Edits to an antibody Fv against an Actinomycetes ubiquitin-like domain-containing protein

Target sequence: MSNAPDQQSEPGKPDQPGSTLEVTVLSPRHPDPVPFSFPNAMTVGEAAQIVADAFGYAPGTPTFKNAAGEVLDRGKPLRGEHVRDGDVLEFVDVGGGV

Starting Fv, numbered sequentially along its heavy (H:) and light (L:) chains, with target residues left unprefixed: VH: QVQLQESGPGLVKPSETLSLTCTVSGGSVSSRDYSWGWIRQPPGKGLEWIGSIDYSGRTYYNPSLKSRVTISVDTSKNQFSLKMNSMTAADTAVYYCARRPRGSRESPGDVNSSAFYYWGQGTLVTVSS VL: QSALTQPPSVSGAPGQRVAISCTGSSANIGAGISVHWYQQLPRTAPKLLIYGNDKRPSGVPDRFSGSQSGTSASLVITGLQPEDEADYFCQSYDISRDRQVFGTGTKVTVL

Predicted complex (target, then binder):
Amino acid sequence: MSNAPDQQSEPGKPDQPGSTLEVTVLSPRHPDPVPFSFPNAMTVGEAAQIVADAFGYAPGTPTFKNAAGEVLDRGKPLRGEHVRDGDVLEFVDVGGGV
Amino acid sequence: QVQLQESGPGLVKPSETLSLTCTVSGGSVSSRDYSWGWIRQPPGKGLEWIGSIDYSGRTYYNPSLKSRVTISVDTSKNQFSLKMNSMTAADTAVYYCARRPRGSRESPGDVNSSAFYYWGQGTLVTVSS
Amino acid sequence: QSALTQPPSVSGAPGQRVAISCTGSSANIGAGISVHWYQQLPRTAPKLLIYGNDKRPSGVPDRFSGSQSGTSASLVITGLQPEDEADYFCQSYDISRDRQVFGTGTKVTVL
Repeated sequence: MSNAPDQQSEPGKPDQPGSTLEVTVLSPRHPDPVPFSFPNAMTVGEAAQIVADAFGYAPGTPTFKNAAGEVLDRGKPLRGEHVRDGDVLEFVDVGGGV
Repeated sequence: QVQLQESGPGLVKPSETLSLTCTVSGGSVSSRDYSWGWIRQPPGKGLEWIGSIDYSGRTYYNPSLKSRVTISVDTSKNQFSLKMNSMTAADTAVYYCARRPRGSRESPGDVNSSAFYYWGQGTLVTVSS
Repeated sequence: QSALTQPPSVSGAPGQRVAISCTGSSANIGAGISVHWYQQLPRTAPKLLIYGNDKRPSGVPDRFSGSQSGTSASLVITGLQPEDEADYFCQSYDISRDRQVFGTGTKVTVL
């Protein structure tokens, strides 16, 4: 349940986290924001690889940038990098060549 | 609290242009946190996304409709609009406007998501001679 | 081809469990892209029921649950109630066609 149900009186607002983490990803290849749902314990690197595959990037070591412009550590869980449900992440293609 | 209301003609002649307006109350069409969409439903059939517009004026259109669709915003009236050229009988449908978050958070921890939360009540548009 | 496929109808008695499948492809659900579900009561606008595969908005009973596996998603209704009689639509994004896509719709009948 969310922290302030009465203060979230708008219909349709979520009040319970699920077993997945939903993030919206921005990328130069797909300017439309695209929502992905990842298993809750997934690492940044695993999630970035899923996004890279979906967007057709060549193999590499992709990651994300958060809204503050910080590059996320591929080895940490998304939650360990403080990614929360509903966050917007920018896809970063590092070392991805042909 | 946020309410969306479609307005426009219920009858359009073949080959003419449909113009619909969605009036937003309890929120702002210029908010960075949301995008604004048009979705239609032919009678007895499923939903089809027509397109969306965000706070920056960037539009996203269903490629199958893109050649005849324009979505725009009027911040002074707190409205966004749909214009669809060259209407045919196949375009007869209930037209909905709807709001979707862009995935940004307005507060940490509790703000969600990319789904259409708020819908207008819909307006039937019939294309007939 | 560009729609997500759902069974046209399912039915159950009050208290029973029904499940609605939503079959997509590697260009949408199978790419890890989120699935949302909407309930549409007769002559009303769709209402968001599940978002991000498995999350319930405020006010949606916990007898509704969602899941995703492979190229498909599922909405499950347990403890079926008469007020659950409605049409249900899934939704995702198709990366290869650059568009939002909705499912073909499922009518749930409560017997």

All structures and binding effects here are computed, and only experiments could confirm them.

Mutant 1. H:Y118E edits a CDR-H3 tyrosine that rests against Glu10. Against the template, the starting Fv, this mutant loses heavily on predicted affinity. No reliable bound pose emerges. The edit removes an aromatic surface and puts a carboxylate near an acidic target residue, so repulsion is a plausible cause.

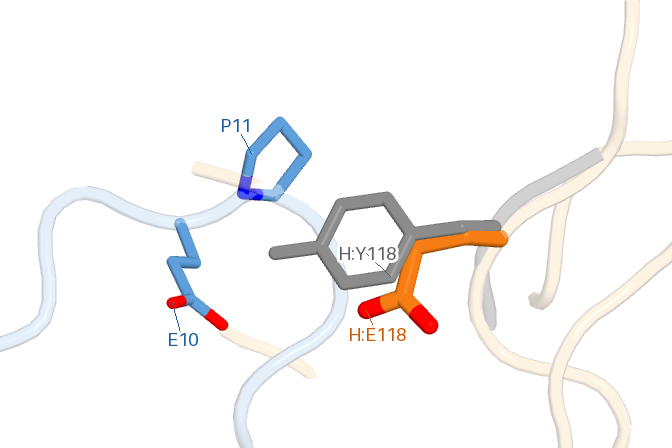
H:Y118E laid onto the template's pose near Glu10 and Pro11, with the old side chain gray, the new one orange and target residues blue. Each close-up shows one of several predicted models, with close polar atoms joined by dashes; the text counts only contacts that most of the models share.

Mutant 2. H:Y60F removes the hydroxyl from a CDR-H2 ring lying against Asp32 and Pro33. If we introduce it, we expect steady binding, and the template stays. H:Phe60 leans on Pro31 and Asp32, while hydrogen bonds from H:Ser113 to Glu22 and from L:Asp54 to the Thr20 backbone disappear. The hydroxyl itself seems dispensable.

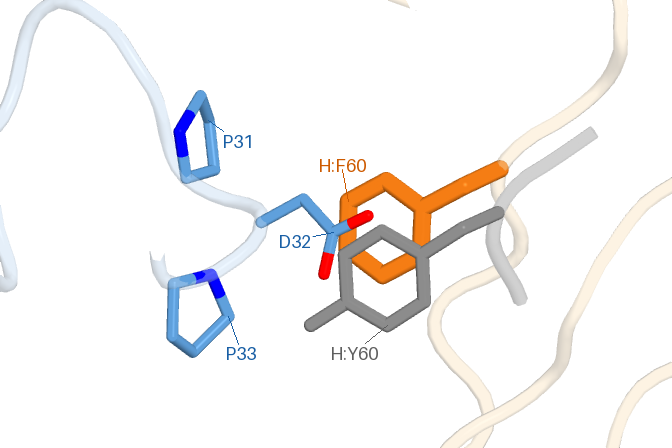
H:Y60F with Pro31, Asp32 and Pro33.

Mutant 3. H:P108V replaces a CDR-H3 proline that has no lasting contact with the target. With it applied, predicted binding is sharply reduced. The valine finds no partner either, but the pose moves. L:Tyr51 reaches Pro11, while hydrogen bonds from H:Ser114 to Glu22 and from L:Gly52 to Thr20 break. Proline restricts the backbone and may help shape this long loop.

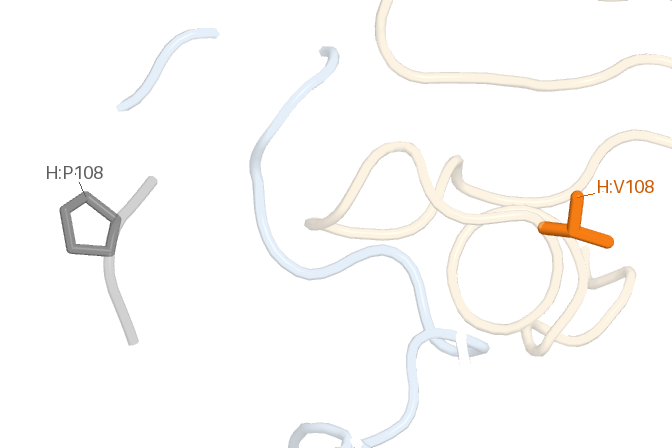
H:P108V, with the old binder laid onto the new pose and no target residue close enough to draw.

Mutant 4. L:I33N changes a CDR-L1 isoleucine nestled against Val34 and Phe36. The outcome is a large predicted loss of binding, with no dependable pose. These nonpolar strand residues offer an amide no side-chain hydrogen bonds, so asparagine is probably a poor substitute for isoleucine's close hydrophobic fit.

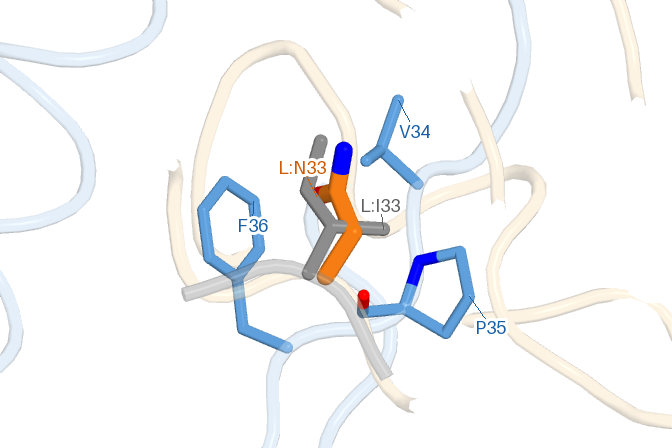
L:I33N laid onto the template's pose near Val34, Pro35 and Phe36.

Mutant 5. L:N53D adds a negative charge at a CDR-L2 position that only grazes Thr20 and Ser37. Against the template, it falls far behind on predicted affinity. The aspartate holds no steady contact, and in the altered pose its neighbors lose hydrogen bonds, L:Gly52 to Ser37 and L:Asp54 to the Thr20 backbone. A second carboxylate beside L:Asp54 may unsettle the loop.

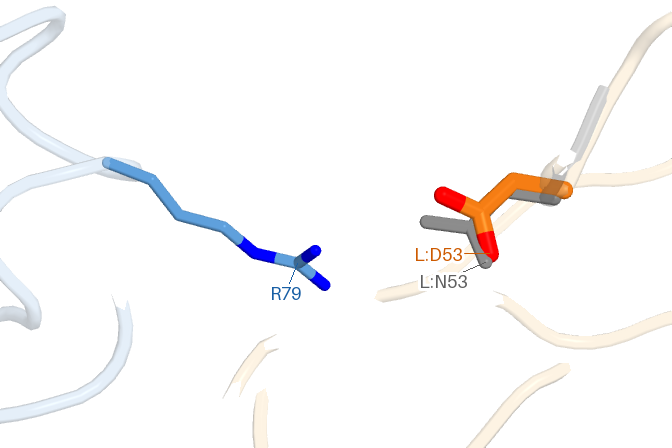
L:N53D near Arg79, with the old binder laid onto the new pose.

Mutant 6. L:H36R replaces a CDR-L1 histidine that just brushes Glu22. If we introduce it, we expect tighter binding, and this mutant becomes the template. L:Arg36 forms a salt bridge with Glu22 and lies against Pro35. As the pose adjusts, H:Asn112 meets Gly86, H:Ser114 gives up its hydrogen bond to Glu22, and L:Asp54 loses contacts with Gly18 and the Ser19 backbone. Arginine's reach and positive charge likely outweigh those losses.

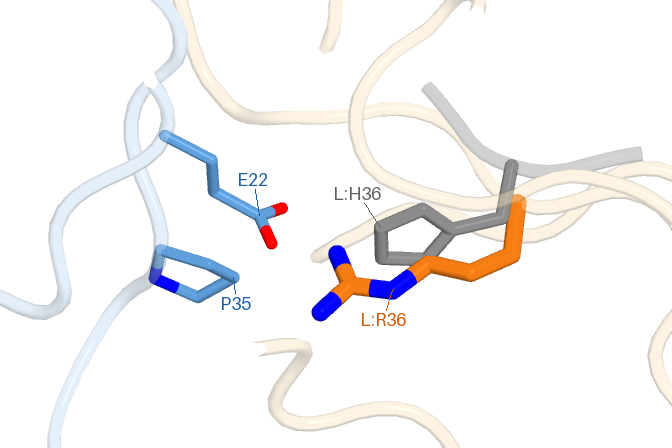
L:H36R with Glu22 and Pro35.

Mutant 7. L:G32V adds a side chain to a CDR-L1 glycine whose backbone hydrogen-bonds to that of Ser37. With it applied, predicted binding is maintained, and the template is unchanged. The backbone bond survives a shift in pose, and valine touches Phe38 and Ile50. The added nonpolar contact may be offset by the cost of fitting a branched residue here.

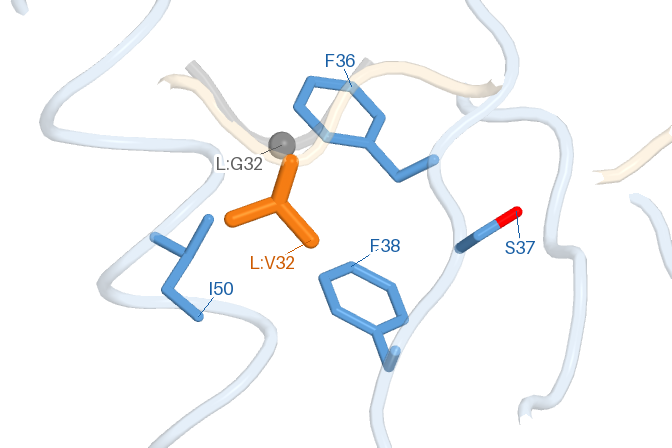
L:G32V with Phe36, Ser37, Phe38 and Ile50.

Mutant 8. H:G103H enlarges a CDR-H3 glycine in faint contact with Thr24, Gly86, Asp87 and Val88. The outcome is no real change in predicted binding, so the edit is not kept. The pose moves and histidine settles against Val88. This spot appears to have room for a ring but little to offer it.

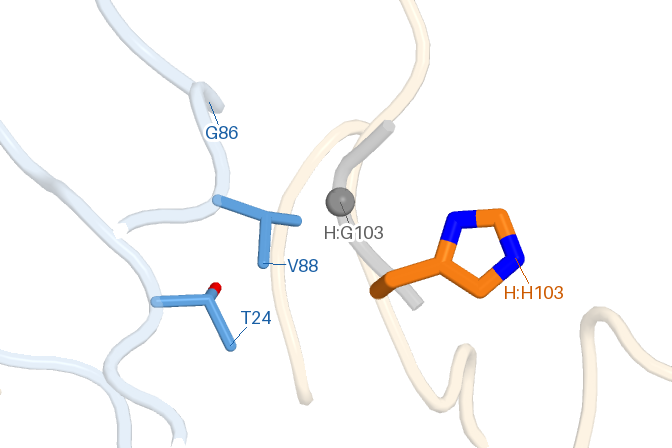
H:G103H with Thr24, Gly86 and Val88.

Mutant 9. H:Y117F takes the hydroxyl off a CDR-H3 tyrosine with no persistent target contact. Against the template, it loses on predicted affinity. H:Phe117 now meets Glu10 and Pro11, and L:Ile33 picks up Pro35, but the shifted pose parts H:Arg58 from Pro31 and H:Asn112 from Gly86. Contact near the target's N-terminus may not repay what is lost elsewhere.

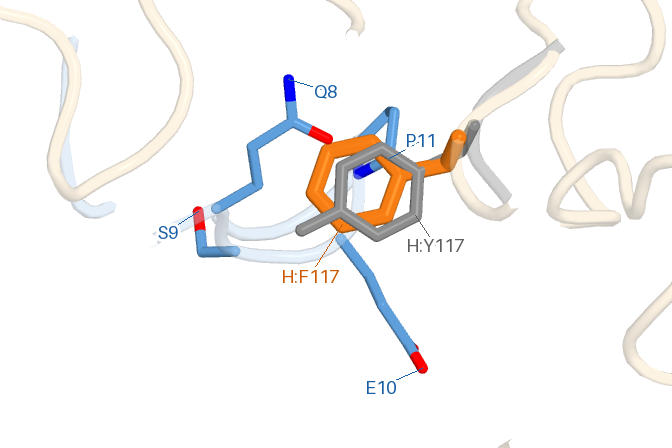
H:Y117F with Gln8, Ser9, Glu10 and Pro11.

Mutant 10. L:S34E alters a well-connected CDR-L1 serine, which hydrogen-bonds to Glu22 and to Ser37, including its backbone, and both touches Pro35 and pairs with it backbone to backbone. If we introduce this edit, we expect much looser binding. The mutant yields no trustworthy pose. Glutamate probably overfills a site suited to a small hydroxyl while also repelling Glu22.

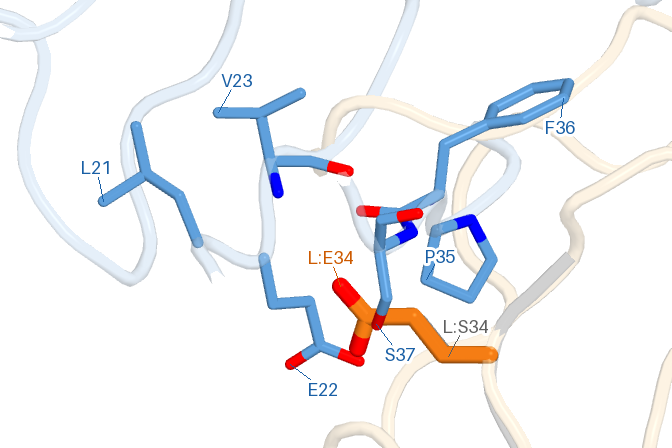
L:S34E laid onto the template's pose near Glu22, Pro35, Phe36 and Ser37.

Mutant 11. L:G32I returns to the glycine paired with the Ser37 backbone. With it applied, predicted binding is greatly reduced, and no convincing pose is found. Isoleucine is only one carbon larger than the tolerated valine, which suggests a tight size limit beside Phe38 and Ile50.

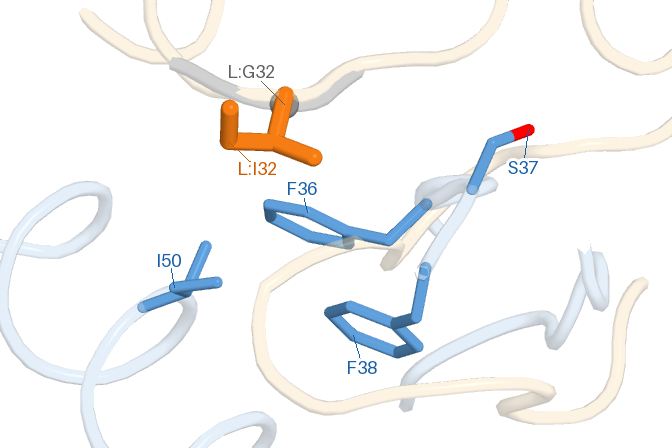
L:G32I laid onto the template's pose near Phe36, Ser37, Phe38 and Ile50.

Mutant 12. L:G52P edits a CDR-L2 glycine that lightly touches Thr20, Glu22 and Ser37 in the current template. The outcome is a severe predicted loss of binding, without a reliable pose. Proline adds bulk, stiffens the backbone and removes its amide hydrogen, any of which could stop the loop lying close to the target.

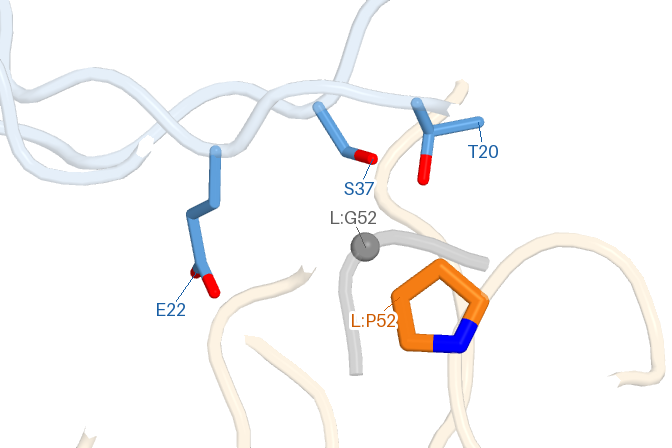
L:G52P with Thr20, Glu22 and Ser37.

Mutant 13. L:S34A removes the hydroxyl from the serine bonded to Glu22, Ser37 and the Pro35 backbone. Against the template, it comes out behind on predicted affinity. Alanine keeps the backbone pairing and touches Glu22 and Pro35, but the side-chain hydrogen bonds vanish. L:Asn53 gains one to Ser37, while H:Asn112, H:Ser114 and L:Ile95 lose contact with Gly86, Pro35 and Ala54, respectively. The loss is milder than with glutamate, suggesting that small size preserves the fit and the hydroxyl strengthens it.

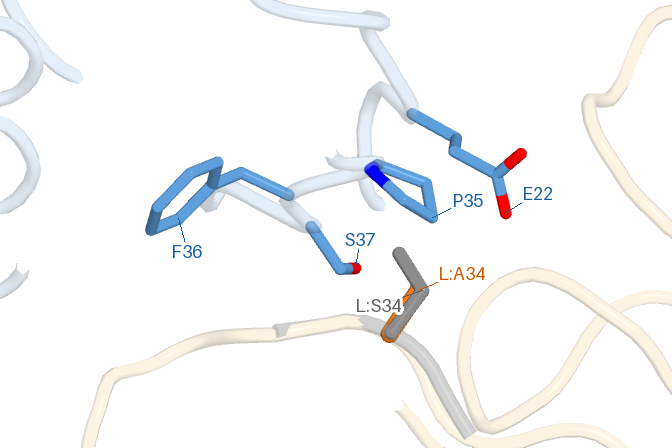
L:S34A with Glu22, Pro35, Phe36 and Ser37.

Mutant 14. H:D110E lengthens a CDR-H3 aspartate that skims Pro11. If we introduce it, we expect tighter binding, and it joins L:H36R in the template. The pose shifts, the glutamate has no stable target partner, and L:Ile95 loses contact with Ala54. These contacts do not explain the gain.

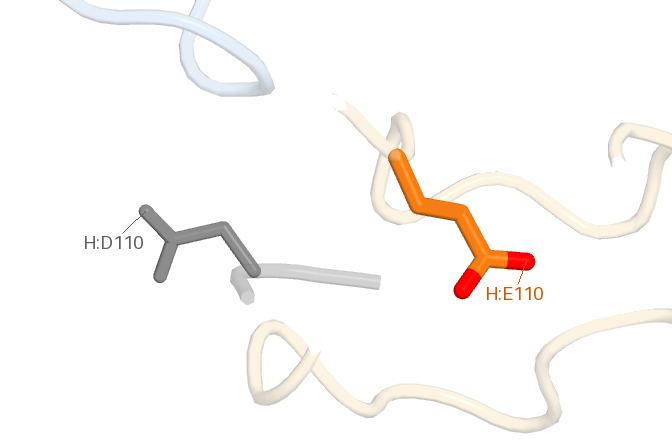
H:D110E, with the old binder laid onto the new pose and no target residue close enough to draw.

Mutant 15. L:Y51D replaces a framework tyrosine at the edge of contact with Glu22. With it applied, predicted binding drops steeply, and no credible pose remains. A carboxylate near Glu22 and Asp85 is likely repelled, and losing the ring may also weaken support for the neighboring loops.

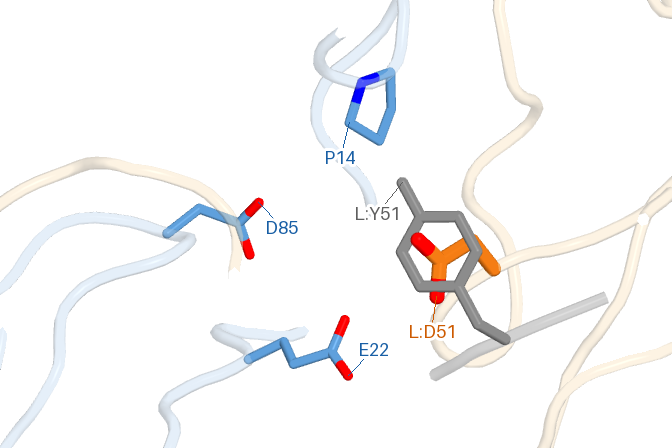
L:Y51D with Pro14, Glu22 and Asp85.

Mutant 16. L:I33F puts an aromatic ring in place of the isoleucine against Val34 and Phe36. The outcome is a large loss of predicted binding. Phenylalanine keeps both contacts and reaches Ala54 and Phe55, but the pose moves, separating H:Arg102 from Pro33 and breaking the hydrogen bond from H:Ser113 to Glu22. Together with the asparagine result, this suggests that the site selects for shape as well as hydrophobicity.

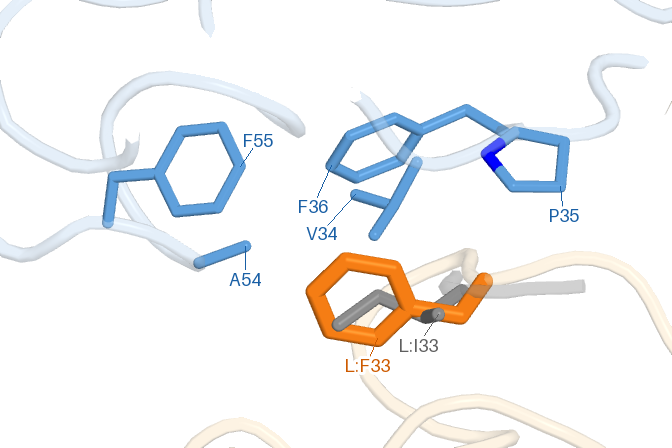
L:I33F with Val34, Pro35, Phe36, Ala54 and Phe55.

The best design carries L:H36R + H:D110E. It has a confidently modelled interface and is predicted to bind far better than the starting Fv.

Final sequence: VH: QVQLQESGPGLVKPSETLSLTCTVSGGSVSSRDYSWGWIRQPPGKGLEWIGSIDYSGRTYYNPSLKSRVTISVDTSKNQFSLKMNSMTAADTAVYYCARRPRGSRESPGEVNSSAFYYWGQGTLVTVSS VL: QSALTQPPSVSGAPGQRVAISCTGSSANIGAGISVRWYQQLPRTAPKLLIYGNDKRPSGVPDRFSGSQSGTSASLVITGLQPEDEADYFCQSYDISRDRQVFGTGTKVTVL

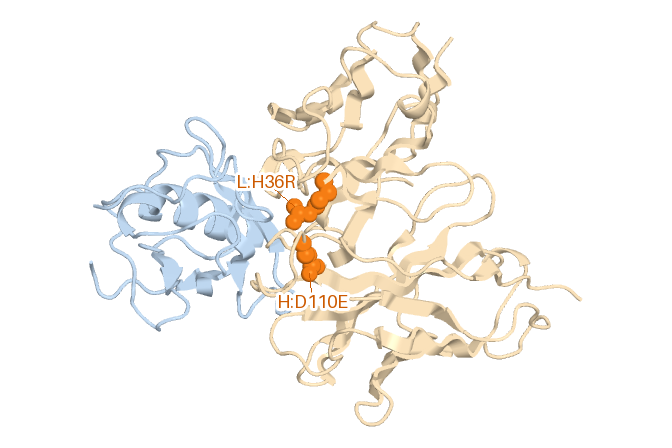
The whole final complex, with the target pale blue, the binder pale orange and the side chains that differ from the start as orange spheres.

The predictions favor a binder that fits closely along the target strand from Val34 to Ser37. CDR-L1 carries this contact through backbone hydrogen bonds to Pro35 and Ser37. It does best with glycine, or at most valine, at L:32, a medium aliphatic side chain at L:33 and a small hydroxyl at L:34.

The target's acidic residues favor positive or hydrogen-bonding partners. Arginine at L:36 improves predicted binding and pairs with Glu22 when introduced, although that bridge is not among the final model's steady contacts, where L:Ser34 and H:Ser113 hold Glu22. That model also pairs H:Arg100 with Asp32, H:Arg105 with Asp87 and L:Lys55 with Asp85, while CDR-L2 hydrogen-bonds to Thr20 and L:Ile95 covers His30 and Phe55. The salt bridges and L:Ile95 were not tested by direct edits. Either tyrosine or phenylalanine serves at H:60, and glutamate is preferred to aspartate at H:110 for reasons that remain unclear.

The predictions disfavor new carboxylates at H:118, L:34, L:51 and L:53, oversized side chains at L:32 and L:33, and a polar amide at L:33. They also favor keeping H:Pro108, H:Tyr117 and L:Gly52, which seem to matter more than their direct contacts suggest. Extra contact alone is a poor guide on this target, since it can come at the expense of the existing fit.